# A helical minibinder against a Sphingomonadales tail assembly chaperone

The starting design was a 69-residue minibinder that laid two helices against a tail assembly chaperone from Sphingomonadales.

Target sequence: MDLDPQKVLLAAFPLDDVIAALDDWWAKEKEDAALPDDPPAQPDIMKPEVEIDSHRAVRALITLQEVVKIEIPESVIKEGGYDDFDEMKAHLVPQVKALFDKERDKQEKQHA

Starting binder: NKKKKKKMYKKYLRFIFKFLKRKTKKLKKAMKKSGKKNRRLIRRAFFKALRNFRKTRKELLEKIKELEQ

A model of the two together, with the target as the first chain:
Amino acid sequence: MDLDPQKVLLAAFPLDDVIAALDDWWAKEKEDAALPDDPPAQPDIMKPEVEIDSHRAVRALITLQEVVKIEIPESVIKEGGYDDFDEMKAHLVPQVKALFDKERDKQEKQHA
Amino acid sequence: NKKKKKKMYKKYLRFIFKFLKRKTKKLKKAMKKSGKKNRRLIRRAFFKALRNFRKTRKELLEKIKELEQ
């Protein structure tokens, strides 16, 4: 709606901030979850134990919401969680961007 | 909007409780099918899930409390 290039840039998805926030979150999560002498190779009884279960992933959504300032539904989380952090990033970031862009477009329409 | 944010965090609370209930049910089934060694590993998996649930629940309740100030 507004063709001002600076206004468009201010509404752009903050990818660098999102990635930085997720990387910082994961660094802290790894420290908190570390157990001494935890066996590195556990037998696979059912399926490999996921590194990031749904409970941990919800905490990542809390962090993301603070960066992008939009509501992020829990339905973005992959059922069963994620095998590792790279999988979680690759899965969540595009969905959060889509939500951000949709909300930005909605806001522009309401203020048009 | 504080009201919308609070509602979202309450949805997150319902989600993590539902997930824990589902996980517990699956682990109980696995326990019945397993020998002694695997039962110890299953109990460990349950303990980790419960610890993660409690931590996430604590953070969500803190966020809700902050919105009520």

Both binder helices rested on the target helix spanning S54 to E66. From helix 1, Y12, F15 and I16 gathered around target V58, with F19 beside target H55. Helix 2 placed N52 and T56 against target H55 and R59, and its beginning reached the target loop containing D38 and I45. All structures and binding outcomes described here were computational estimates, and none was measured.

## Helix 1 and the charged edges of the interface

The first variant changed F to Y at positions 15 and 19, and predicted affinity rose. Both rings kept their packing, while Y15 added a hydrogen bond to target S54. Tyrosine plausibly suited this partly polar surface, although the two mutations were not tested separately. Elsewhere, binder K23 gained a hydrogen bond to the backbone of target P48, and binder R44 a salt bridge to target E49. This variant became the running best.

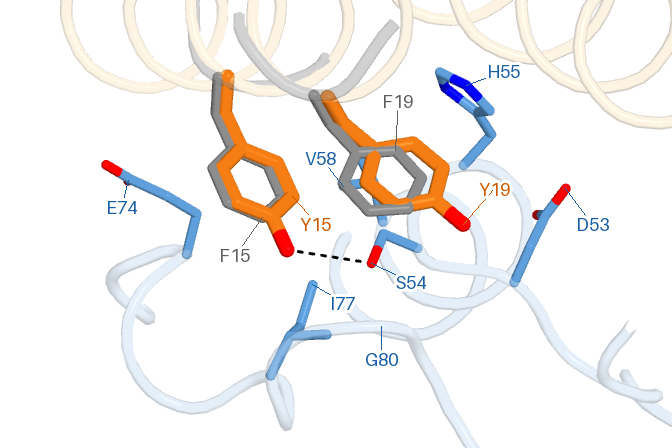
F to Y at positions 15 and 19 near target S54, H55 and V58, with old side chains in gray, new ones in orange and target residues in blue. Throughout, dashed lines are the polar contacts of just the one model drawn; a bond that most other predictions lack is treated as absent in the text.

Changing L to K at position 20 and K to R at position 37 was predicted to be neutral, and neither mutation was kept. Position 20 still only grazed target H55, and position 37 had no stable partner. Binder R44 lost several loop contacts at no evident cost.

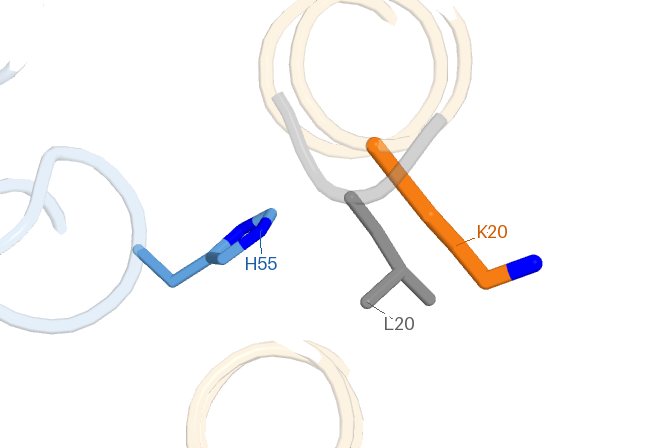
L to K at position 20, beside target H55.

With K to R at position 4 and K to E at position 55, the modelled interaction got weaker. Binder R4 formed a salt bridge with target E71 but approached the like-charged target K106. Binder E55 paired with target R59, giving up the lysine's bridge to target D32. Each new ion pair thus came with a possible penalty.

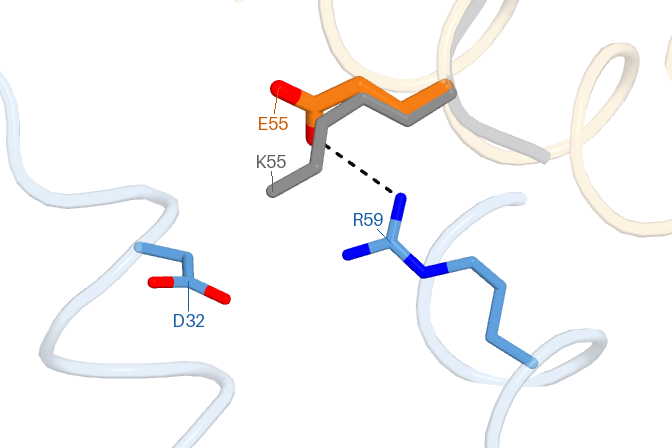
K to E at position 55, with target D32 and R59.

## The central target helix

A variant combining K to E at position 11, Y to K at position 12, N to V at position 38 and N to L at position 52 scored below the running best. Binder E11 put negative charge near target E74. Binder K12 kept the tyrosine's hydrogen bonds but lost its packing against target I62, and binder L52 lost the hydrogen bonds to target D53 and R59. Any of these could have outweighed the new contact between binder V38 and target I45.

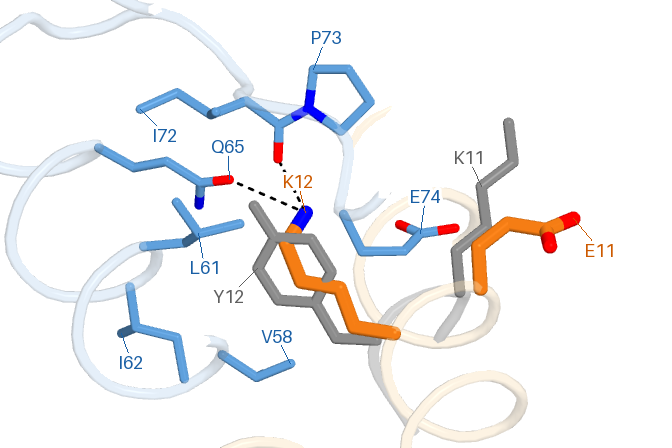
Y to K at position 12 and K to E at position 11, with target I62, Q65, I72 and E74.

After Y to N at position 19 and T to Y at position 56, predicted affinity fell sharply. The complex could not be modelled reliably, so only the old contacts offered clues. Binder Y19 had covered target D53 to H55, and the small binder T56 had hydrogen-bonded to target R59 and the H55 backbone, where a tyrosine may not have fitted.

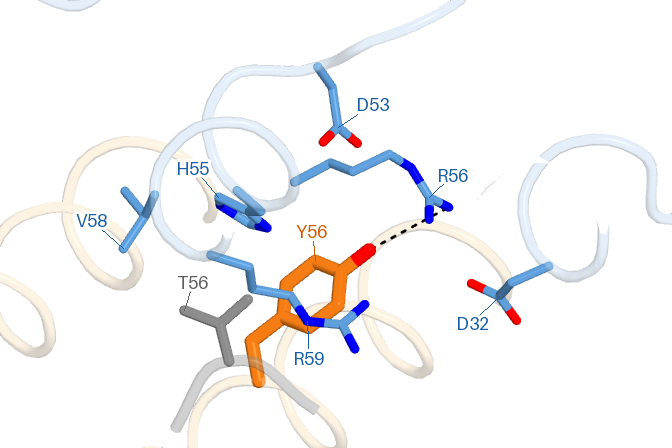
T to Y at position 56, with target H55, V58 and R59.

Mutating M to F at position 8 and L to Q at position 60 gave a far poorer predicted binder, again without a dependable placement. Binder M8 had lain against target Q65 and E71, and binder L60 against target I62. A rigid ring replacing a flexible chain, or an amide replacing a hydrophobic contact, could have disturbed the fit.

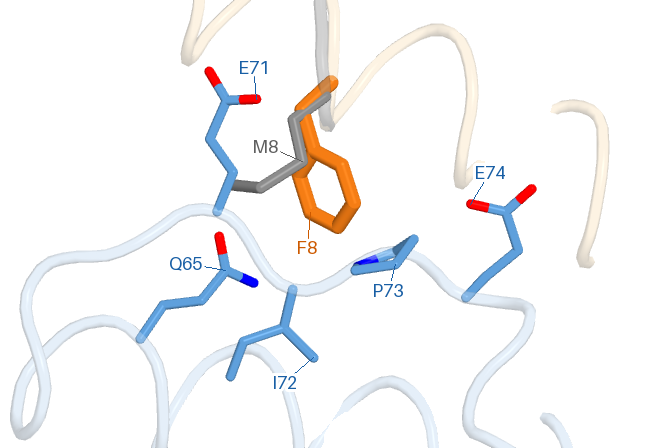
M to F at position 8 near target Q65 and E71, with the variant laid onto the earlier design's pose.

## The acidic loop and the patch around target V58

The pairing of L to Y at position 20 with F to K at position 47 was predicted to be deleterious. Both residues gained contacts: Y20 met target H55, while K47 touched target L35 and formed a salt bridge with target D37. Binder K23 and R44 lost loop interactions, but the contacts did not clearly explain the decline.

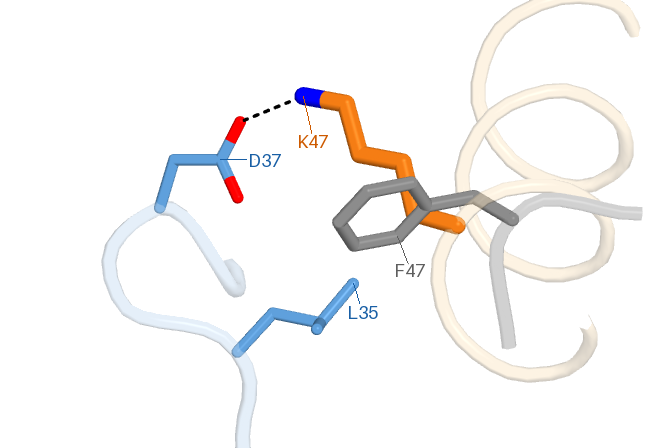
F to K at position 47, with target L35 and D37.

When Y to A at position 12 was combined with R to Y at position 44, the modelled interaction got much weaker. Alanine gave up nearly all of the tyrosine's packing on target V58, L61, I62 and E74, along with its hydrogen bonds to target Q65 and the I72 backbone. Binder Y44 bonded to the backbone of target D38 but could not replace the salt bridges to target D38 and E49. Either loss may have mattered.

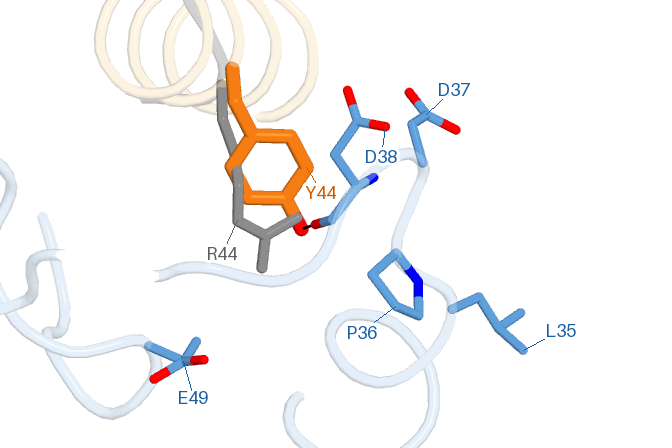
R to Y at position 44, with target L35, D38 and E49.

Predicted affinity fell with Y to L at position 12 and L to R at position 41. Binder L12 still touched target V58 and E74, but it lacked the hydrogen bonds and no longer reached target L61 or I62, suggesting that hydrophobicity alone was insufficient. Position 41 exchanged contacts with target A41 and P48 for target P40.

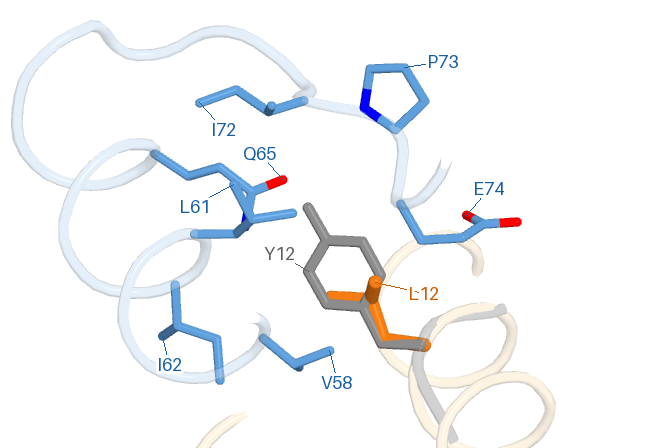
Y to L at position 12, with target V58, L61, I62 and E74.

## Around target H55 and R59

The variant carrying K to E at position 48 and F to Y at position 53 scored below the running best. Binder E48 removed a like-charge approach to target R56 but found no partner, and binder Y53 lay against target H55 as before. Added negative charge near the acidic loop was one possible cause.

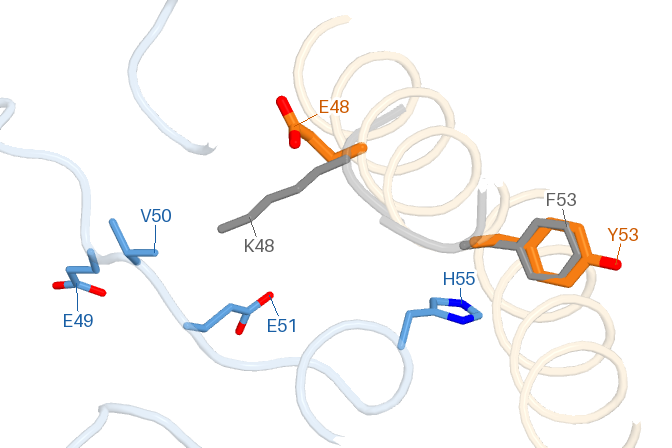
K to E at position 48 and F to Y at position 53, with target E49, E51 and H55.

Introducing I to Y at position 16 and L to V at position 20 was predicted to be strongly deleterious. No trustworthy binding arrangement emerged. Because binder I16 had sat against target H55 and V58 while position 20 was peripheral, crowding by the larger ring seemed the likelier explanation.

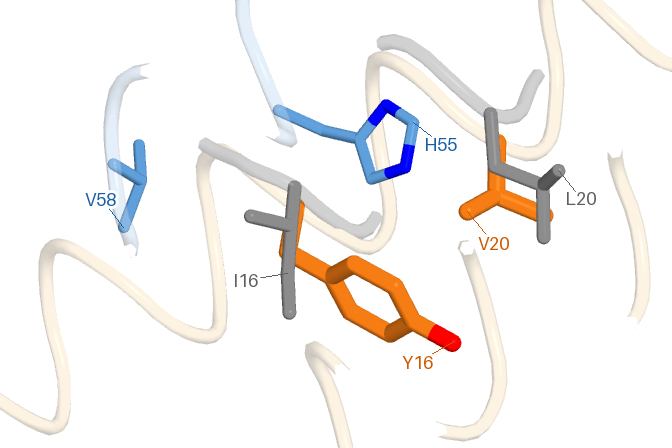
I to Y at position 16 and L to V at position 20, with target H55 and V58.

A variant with Y to Q at position 12 and N to Q at position 52 scored far below the running best. Binder Q12 retained the bond to the target I72 backbone but packed only against target V58. Binder Q52 kept its packing and traded a hydrogen bond to target D53 for another to target R59. The missing aromatic ring was the more probable cause.

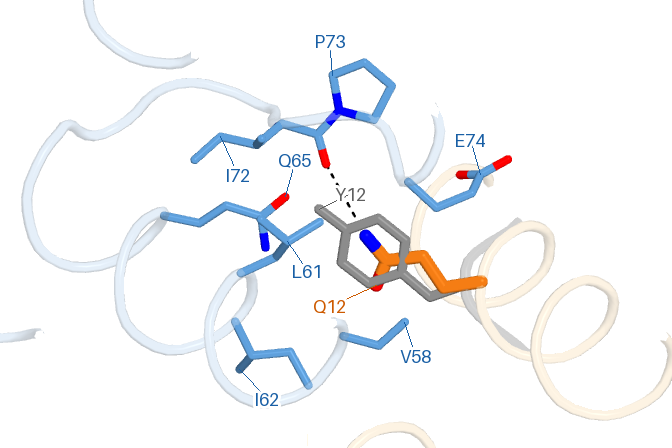
Y to Q at position 12, with target V58, L61, I62 and I72.

The N to Q mutation at position 52 then recurred with K to R at positions 2 and 11 and K to L at position 5, and the modelled interaction got stronger. Binder R11 formed a salt bridge with target E74, which the lysine had hardly reached. Binder L5 settled against target Q65, binder Q52 again bonded to target R59, and binder R2 made no lasting contact. No single mutation could be credited, but glutamine at position 52 appeared at least tolerable when binder Y12 was present. All four were carried into the new running best.

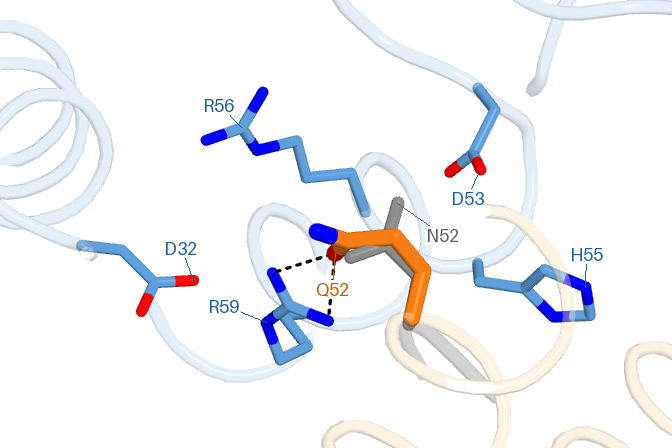
N to Q at position 52, with target D53, H55, R56 and R59.

## Helix 2 along the target loop

Predicted affinity was essentially unchanged by K to F at position 37 and L to I at position 41. Binder F37 picked up a contact with target Q42, while I41, like the leucine, only brushed the loop. The running best was retained.

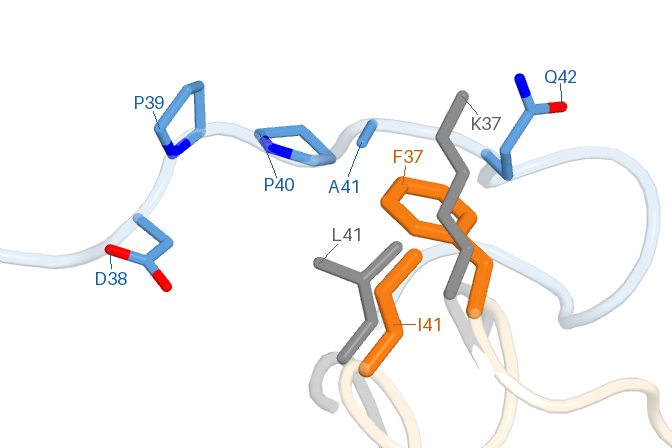
L to I at position 41 and K to F at position 37, with target P39, A41 and Q42.

Changing K to N at position 48 and F to D at position 53 produced a poorer predicted binder. In the running best, binder K48 formed a salt bridge with target D37, which asparagine lost. Binder D53 still touched target H55, but without an aromatic face. Both mutations also made the binder less positive, which probably suited this acidic region less well.

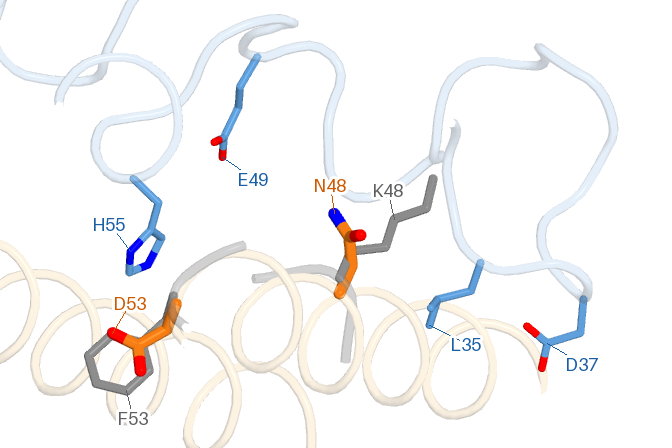
K to N at position 48 and F to D at position 53, with target D37, E49 and H55.

Together, L to Y at position 41 and A to N at position 49 were predicted to be beneficial. Where leucine had skimmed the loop, Y41 packed against target D38, P39 and M46 and hydrogen-bonded to the backbone of target E49. Binder N49 turned a marginal contact with target H55 into a hydrogen bond. The longer, polar side chains seemed to reach partners that the old ones had missed, and both mutations were kept.

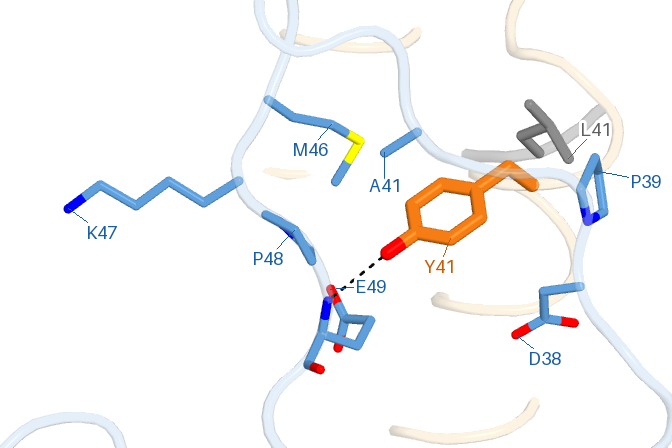
L to Y at position 41, with target D38, P39, M46 and E49.

## The complete interface

This last variant was the best overall, with a predicted affinity far above that of the starting design. It carried R2, L5, R11, Y15, Y19, Y41, N49 and Q52.

Final binder: NRKKLKKMYKRYLRYIFKYLKRKTKKLKKAMKKSGKKNRRYIRRAFFKNLRQFRKTRKELLEKIKELEQ

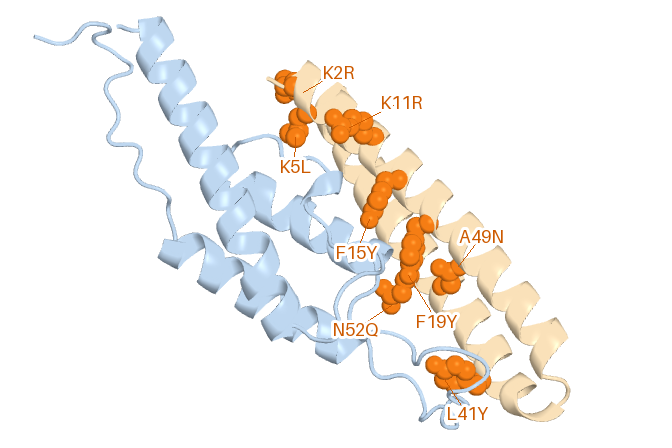
The final complex, with the target in pale blue, the binder in pale orange and side chains that differ from the start as orange spheres.

The predictions favored an aromatic and hydrophobic face over target H55, V58 and I62, built from binder Y12, Y15, I16, Y19, F53 and L60, with flexible M8 at one end and small, hydrogen-bonding T56 near the center. The evidence was strongest for tyrosine at position 12, since every variant that replaced it scored lower, though always alongside other mutations.

Around this core, the favored designs used side chains that could form hydrogen bonds, including tyrosine at binder position 41 and amides at 49 and 52. They also kept basic residues at binder positions 11, 44, 48 and 55, near the target's acidic groups. The predictions disfavored variants that put bulky rings at binder positions 8, 16 or 56, a polar residue at 60, or acids at 11, 48, 53 or 55.